Side-chain swaps in a minibinder against an Lrp/AsnC family regulator

The target was an Lrp/AsnC family transcriptional regulator from Alphaproteobacteria.

Target sequence: MRRLRYENGPLDRTDEQLLLALSENGRASIADLARRVGLSSPSVSERLKRLEEAGIVTGYAARIDAAALGCRIGAWLRIRPIAGKLKETAAILEAAPEIVSCDRITGDDCFLAKAQVPDIADLEPLIDKINQVASTNTSIIQSTIVAPRLPSF

Starting binder: MDVLEELKAAFPGSRIVESKNGKNYLKLHEYDKDGKPFNVSVYFSPKNNLWLLGYDEEKKQVLDAQQRQNVSKEDVLKLAEDFVEKVIESR

The predicted pose of the binder on its target:
Amino acid sequence: MRRLRYENGPLDRTDEQLLLALSENGRASIADLARRVGLSSPSVSERLKRLEEAGIVTGYAARIDAAALGCRIGAWLRIRPIAGKLKETAAILEAAPEIVSCDRITGDDCFLAKAQVPDIADLEPLIDKINQVASTNTSIIQSTIVAPRLPSF
Amino acid sequence: MDVLEELKAAFPGSRIVESKNGKNYLKLHEYDKDGKPFNVSVYFSPKNNLWLLGYDEEKKQVLDAQQRQNVSKEDVLKLAEDFVEKVIESR
């Protein structure tokens, strides 16, 4: 079977329109998507299945406001493991429910983690746990200027 | 008198609040020069670390924050007062 990649890479324009629509509304029905792109519902369903099977659509989830759940204080943690403690540091971060995202970044074996907690006093227990195996630098989030979103493609 | 009680006495109308992890801290309400309300949280930990947070409930935004290590008990009140004044002046 020939790949769409031959003509326009792995995606055609309809695929791109469907991905954008889903990124804006993950609850869009097949019928709504079909109207938006001018295709039949079976055609849209087939395309979505292909995008899912290809790993281009990785999943579906609600966007939930942590502040509405009472976790109103966000912080960025820059984390440098003690020599030889990289795996232990990663394990602590993976296990900590206060950590809502974490990337390993280039440089001196740093992690960049985001925490969400209810009160300012709840940060120190988390930091103390991490400080068993790493040094930390904490910055309290004042506001979010750009929420996570799909980049231009 | 412990530091938390001294702080409460120094800020009329303030309340002692318990965090999710059982940490007691002071929460107080202030008003900026334009009469707009904000709150301040003052947490002095058993490790003598001072955490200060100014927060705007209407905008749901942090106005300012400080974290200081190895703060003497004698300095906590002054640092809290200075932080409150700094937040008022910055608005």

All structures and effects on binding described here were computed, and none was tested by experiment.

Trial 1. With Y25R, the binder was predicted to grip the target worse than the starting design, which remained the reference. On the binder's second strand, Y25 had packed against target D119 and hydrogen-bonded to it. Arginine made a salt bridge with D119 but also brought positive charge close to target R72, and binder N21 lost its backbone hydrogen bond to target D122. Repulsion may have outweighed the new ion pair.

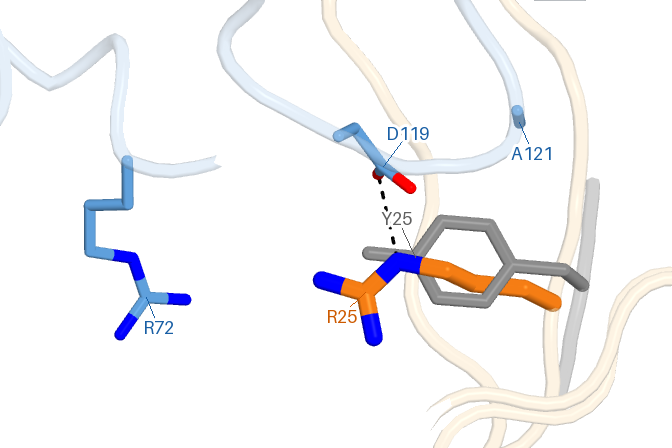
Y25R beside target R72, D119 and A121, with the old side chain in gray, the new one in orange and target residues in blue. Throughout, dashed lines are the polar contacts of just the one model drawn; some don't hold up in repeat predictions, and the text doesn't count them.

Trial 2. S19F rendered the modeled binder less sticky toward the target and was dropped. The serine, on the first strand, had hydrogen-bonded to target D122. Phenylalanine lay against target D119 and A121 but could not supply that bond. In the adjoining binder loop, K20 left target P118 and N21 lost its hydrogen bonds to D122, suggesting that the bulky ring had disturbed its neighbors.

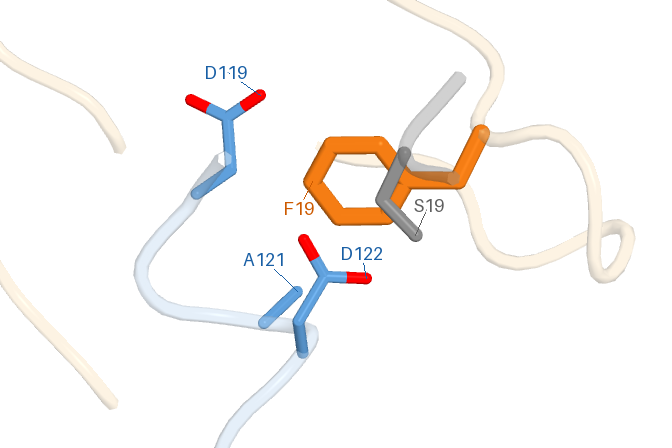
S19F with target D119, A121 and D122.

Trial 3. Judged against the reference, K20H+K47H conferred essentially no change in predicted binding and was not kept. Both positions lay in binder loops. H20 still packed on target P118, while the backbone hydrogen bond moved from target D122 to D119. H47 gave up the lysine's salt bridge with target D128. Either that bridge was dispensable or the other swap made up for it.

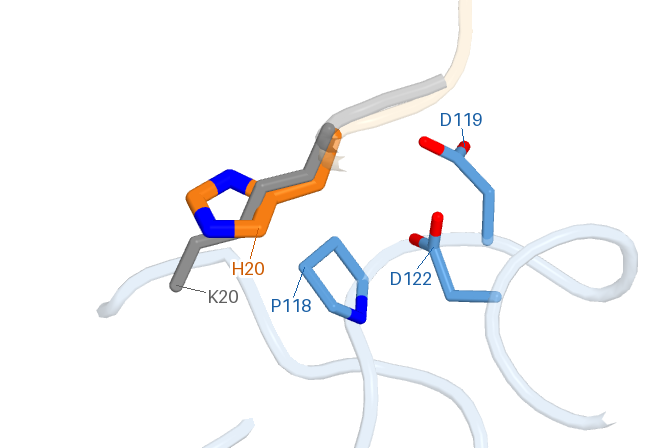
K20H with target P118, D119 and D122.

Trial 4. The binder bearing K47Y was predicted to engage the target less tightly than the reference, so the lysine stayed. Tyrosine lost the salt bridge to target D128 and only grazed that residue and target E124. A positive side chain suits this acidic patch, but histidine had also lost the bridge without a net penalty. The larger ring may have been a poorer fit, or K20H may have masked the earlier cost.

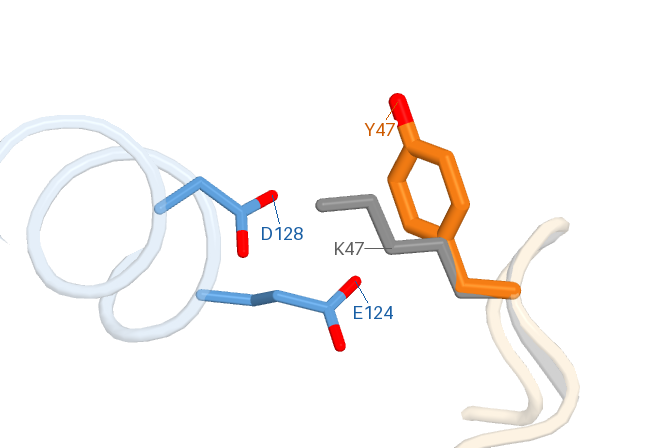
K47Y with target E124 and D128.

Trial 5. In the model, Q61D appeared to leave the binder no better or worse at binding, and the reference stood. The glutamine, on the fifth strand, had rested against target S143. The shorter aspartate hardly reached target Q142 or S143, so the original contact probably contributed little.

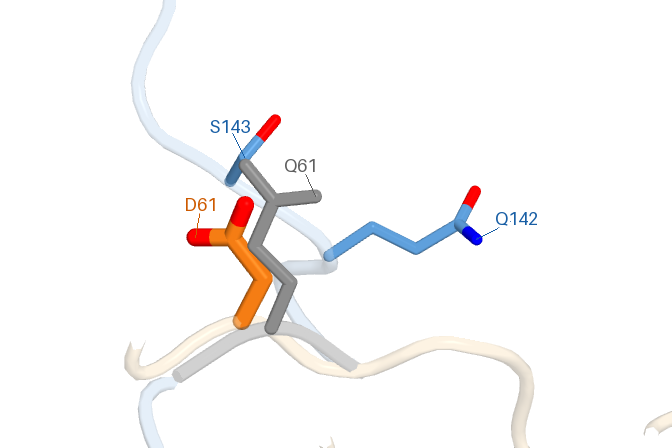
Q61D with target Q142 and S143.

Trial 6. It seemed that K20R+S41Q, when placed in the reference, was favorable to predicted binding, and this design became the new reference. On the third strand, S41 had scarcely reached target I120. The longer glutamine packed against it and hydrogen-bonded to its backbone. R20 stayed on target P118, though without the backbone bond to target D122, and binder K60 gained a salt bridge with target D65. Glutamine's reach was a plausible explanation, but neither swap was tried alone.

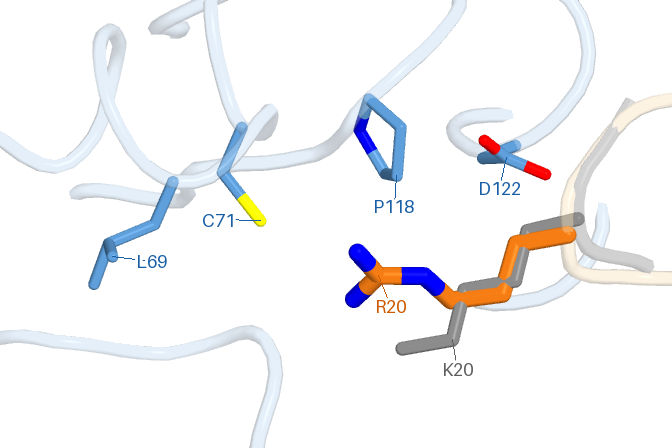
K20R with target L69, C71, P118 and D122.

Trial 7. With Y43K+K60R, the binder had a weaker predicted grip, and both swaps were discarded. On the third strand, lysine still touched target A121, as the tyrosine had. On the fifth, R60 kept the salt bridge to target D65 and added packing on target A67 and A68. Binder W51 and L53 picked up contact with target I140, but W51 lost its hydrogen bond to target E124. That loss, or the removal of a flat ring from A121, may have outweighed the added packing.

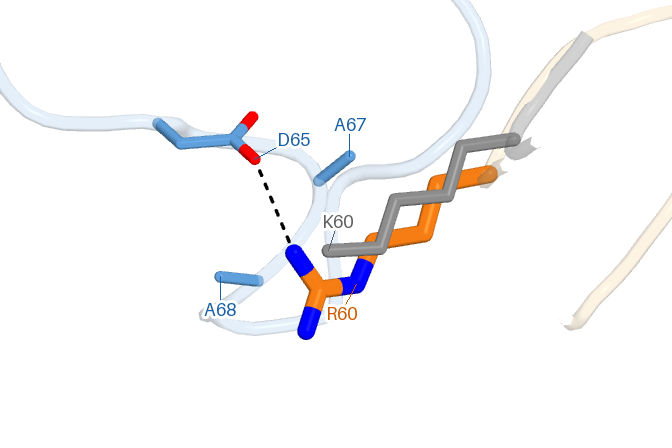
K60R with target D65, A67 and A68.

Trial 8. N21Q+Y55I made the modeled binder less sticky and was not carried forward. Q21 kept the loop's backbone bond to target D122 and its packing on target P125, but traded the side-chain bond to D122 for one to target E98. On the fourth strand, isoleucine largely lost the tyrosine's contact with target R72, whose flat charged group suits an aromatic neighbor. Binder K60 also left target D65 and came near the like-charged R72. Either swap could have been responsible.

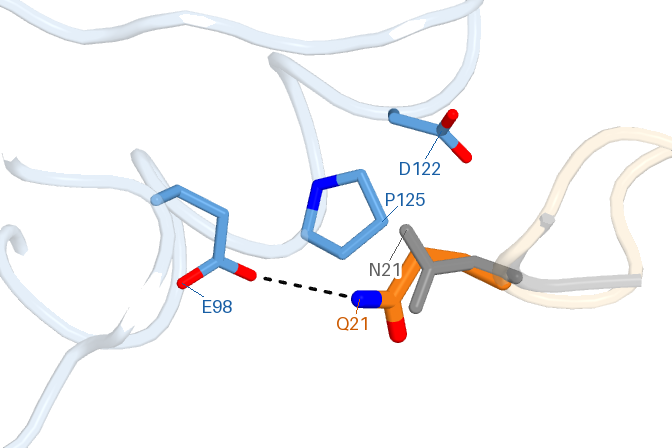
N21Q with target E98, D122 and P125.

Trial 9. Compared with the reference, K60P+D64G brought no appreciable change in computed binding and was not adopted. Proline gave up the salt bridge with target D65, while binder position 64 only brushed target Q142 before and after. Between them, binder Q61 and V62 lost packing on target S143 and I141, respectively. The fifth strand apparently tolerated these losses, even with residues that usually suit a strand poorly.

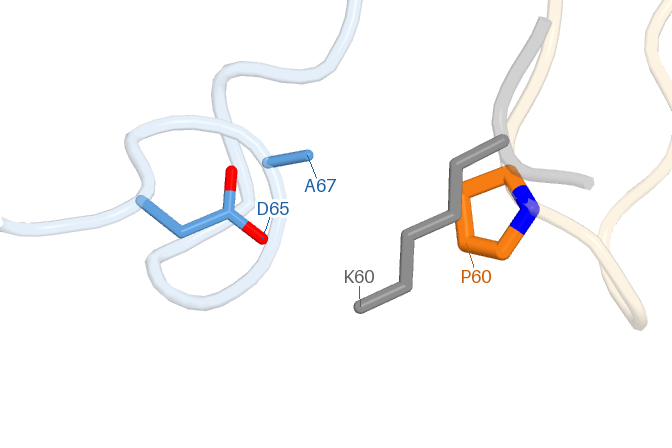
K60P with target D65 and A67.

Trial 10. The binder bearing Y43L+Y55I was predicted to engage the target far less tightly than the reference and was set aside. The two tyrosines had packed on target A121 and R72, respectively. With both replaced by branched aliphatic residues, the binder could not be placed reliably on the target, so no new contacts could be read. The result suggested that at least one of the rings helped to seat it.

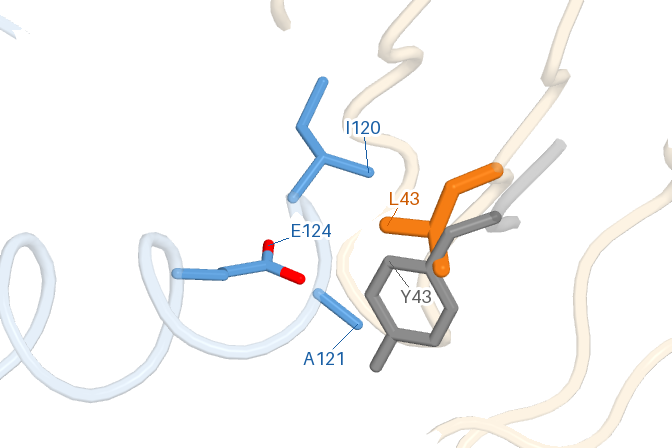
Y43L with target I120, A121 and E124.

Trial 11. In the model, N21R+L53Q left the binder much worse at binding, and the reference was unchanged. R21 formed a salt bridge with target E98 and kept the backbone bond to target D122, but lost the side-chain bond to D122 and the packing on target P125. On the fourth strand, Q53 still touched target I73 and I120, while binder V62 lost contact with target I141. Putting a polar amide in place of leucine against those isoleucines was probably costly, though its share could not be separated.

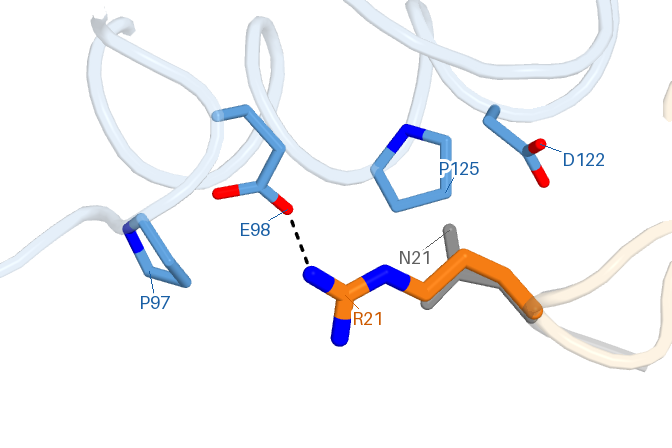
N21R with target P97, E98, D122 and P125.

Trial 12. Y25F, when placed in the reference, appeared favorable to predicted binding and was carried forward alongside R20 and Q41. Phenylalanine kept the ring's packing on target D119 and A121 and gave up the hydroxyl's hydrogen bond to D119. The contacts at this position did not explain the gain. Binder Q41 hydrogen-bonded to D119 in the resulting design, so the hydroxyl may have been redundant. Together with Y25R, this suggested that an uncharged ring mattered more here than a polar bond.

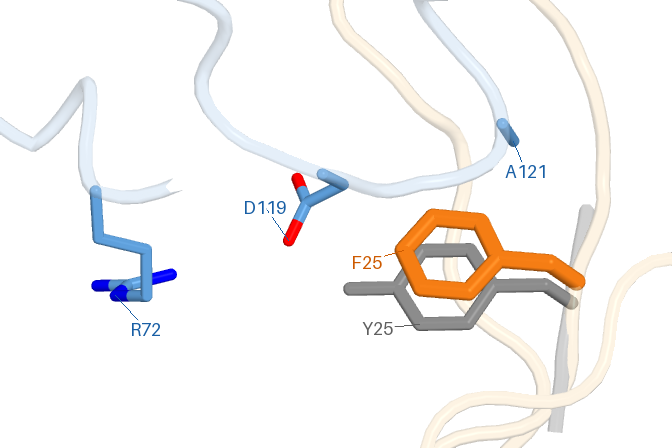
Y25F with target R72, D119 and A121.

Trial 13. With Y55L+V62R, the binder was expected to grip the target worse, and neither swap was kept. Leucine, like isoleucine before it, made little contact with target R72. On the fifth strand, R62 preserved the backbone pairing with target Q142 and added hydrogen bonds to the backbones of target R72 and I141, but lost the valine's packing on target I140. The new bonds may not have made up for the lost packing at one or both positions.

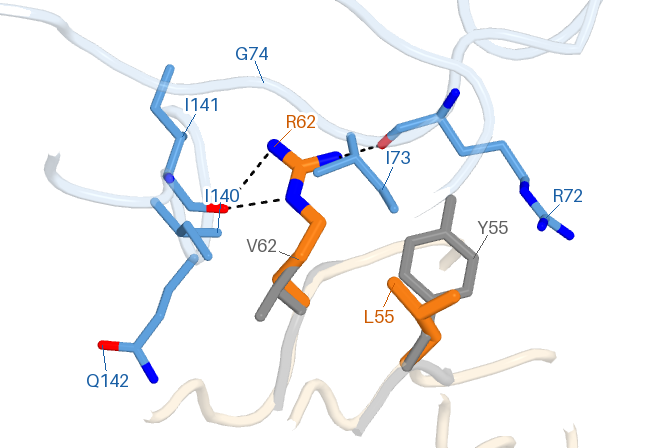
V62R and Y55L with target R72, I73, G74, I140, I141 and Q142.

Trial 14. Q41N+D64H rendered the modeled binder far less sticky and was dropped. Asparagine, one methylene shorter than glutamine, lost the hydrogen bonds to target D119 and the I120 backbone, along with the packing on both. H64 remained as marginal to target Q142 as the aspartate had been. Binder Y55 gained contact with target I73, but binder R20 lost its backbone bond to target D122, present in the current reference, and binder N21 and K23 left target P125. The contacts pointed toward position 41, without excluding a cost from histidine.

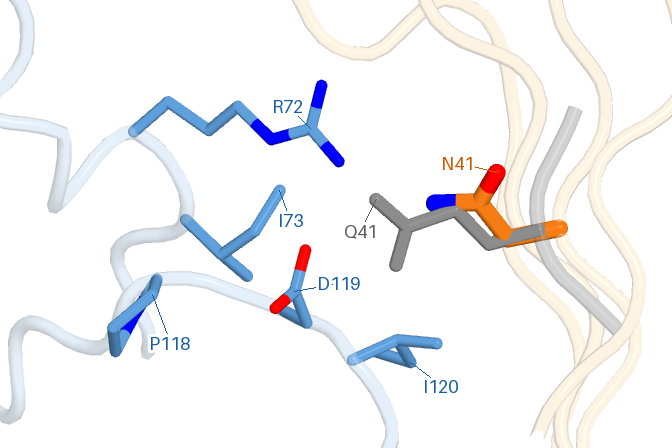
Q41N with target R72, I73, P118, D119 and I120.

Trial 15. Judged against the reference, K60V+L63Q left predicted binding about the same and was not retained. Valine lost the salt bridge to target D65, which again seemed dispensable. Q63 kept the hydrogen bond to target Q142, which ran through the binder's backbone and did not require leucine. Binder V62 lost contact with target I141, and binder Q41 let go of target D119 while holding on to I120, hinting that I120 was its more important partner.

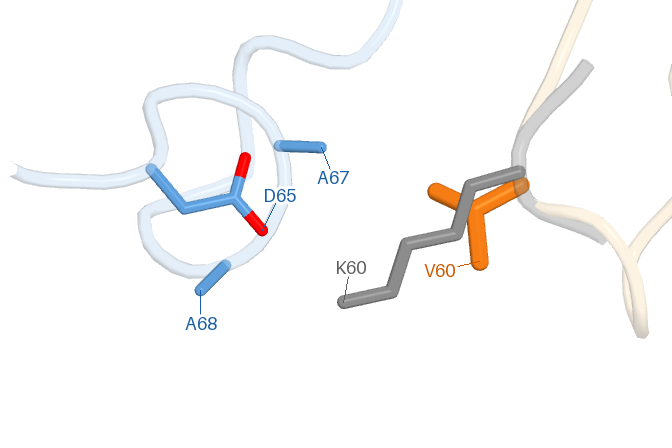
K60V with target D65, A67 and A68.

Trial 16. The binder bearing R20K+Q41S was predicted to engage the target less tightly, so R20 and Q41 stayed. This pair restored the starting residues while leaving F25 in place. Lysine matched arginine's contacts with target P118 and D122, whereas serine fell short of target D119 and hardly met I120. Binder K23 left target P125, and binder Y55 gained contact with target I73. The contacts again pointed to glutamine's reach, although the two swaps remained unseparated.

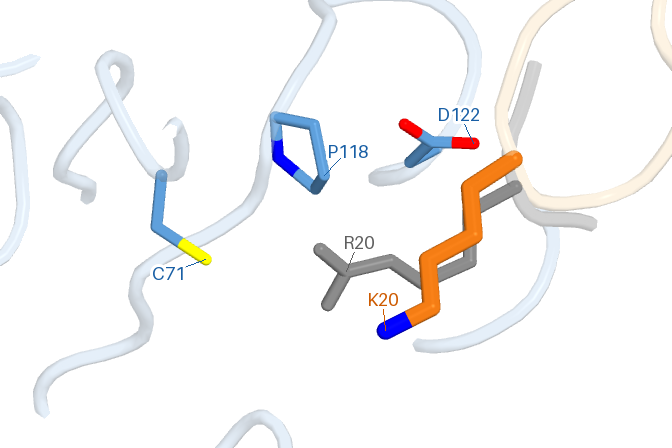
R20K with target C71, P118 and D122.

Trial 17. In the model, F25I+K47A appeared to leave the binder far worse at binding, and it was discarded. Isoleucine still packed on target D119 and A121, while alanine lost the salt bridge to target D128. Binder K23 gained contact with A121, but binder R20 and N21 lost their backbone bonds to target D122, and N21 left target P125. A branched side chain at 25 may have supported that loop less well than a ring, possibly compounding the lost charge at 47.

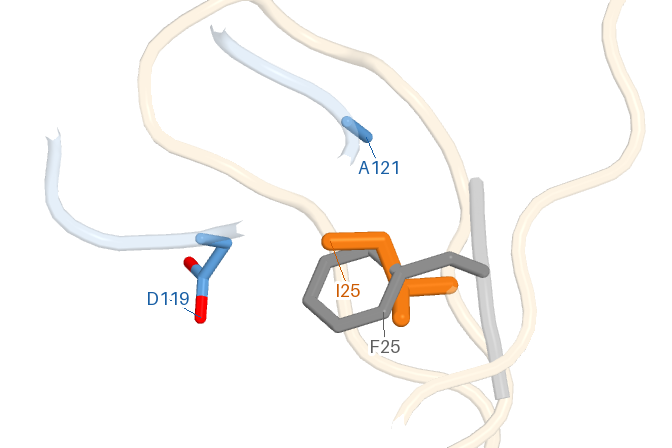
F25I with target D119 and A121.

The best design overall was the reference from trial 12, carrying K20R+Y25F+S41Q. It was predicted to bind far better than the starting design, with a confidently modeled interface.

Final binder: MDVLEELKAAFPGSRIVESRNGKNFLKLHEYDKDGKPFNVQVYFSPKNNLWLLGYDEEKKQVLDAQQRQNVSKEDVLKLAEDFVEKVIESR

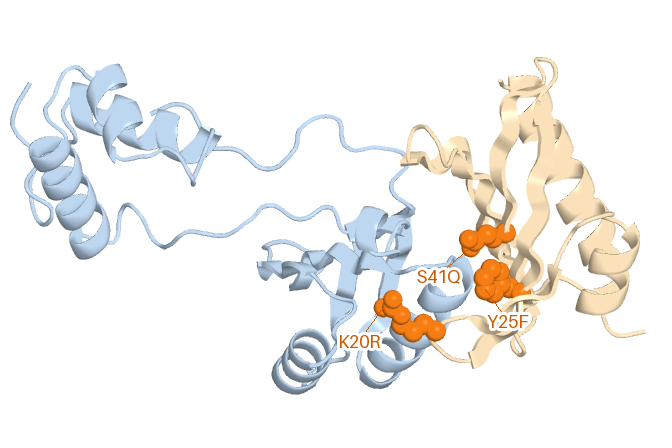
The whole final complex, with the target in pale blue, the binder in pale orange and the side chains that differ from the start as orange spheres.

The predictions favored a binder that covered target P118 to D128 while pairing a strand with target Q142. The clearest preference was at binder position 25, where phenylalanine against target D119 and A121 beat tyrosine, and arginine near target R72 did worse than tyrosine. Glutamine at 41, long enough to reach the target I120 backbone, was favored together with R20. Small polar residues at binder 19 and 21 served target D122, and lysine at 47 suited target D128, although its salt bridge was not shown to be essential.

The nonpolar contacts came largely from binder W51 on target I120, L123 and I127, L53 on target I73 and I120, and V62 and A65 on target I140. Binder S45, N49 and W51 hydrogen-bonded to target E124, though these three and A65 were never varied. On the evidence of paired swaps, the predictions favored keeping rings at binder 43 and 55 and nonpolar side chains at 53 and 62, while 60, 61, 63 and 64 tolerated some changes. They argued against bulk at 19, shorter side chains at 41, and seeking a new salt bridge at the expense of existing packing or the loop's bonds to target D122.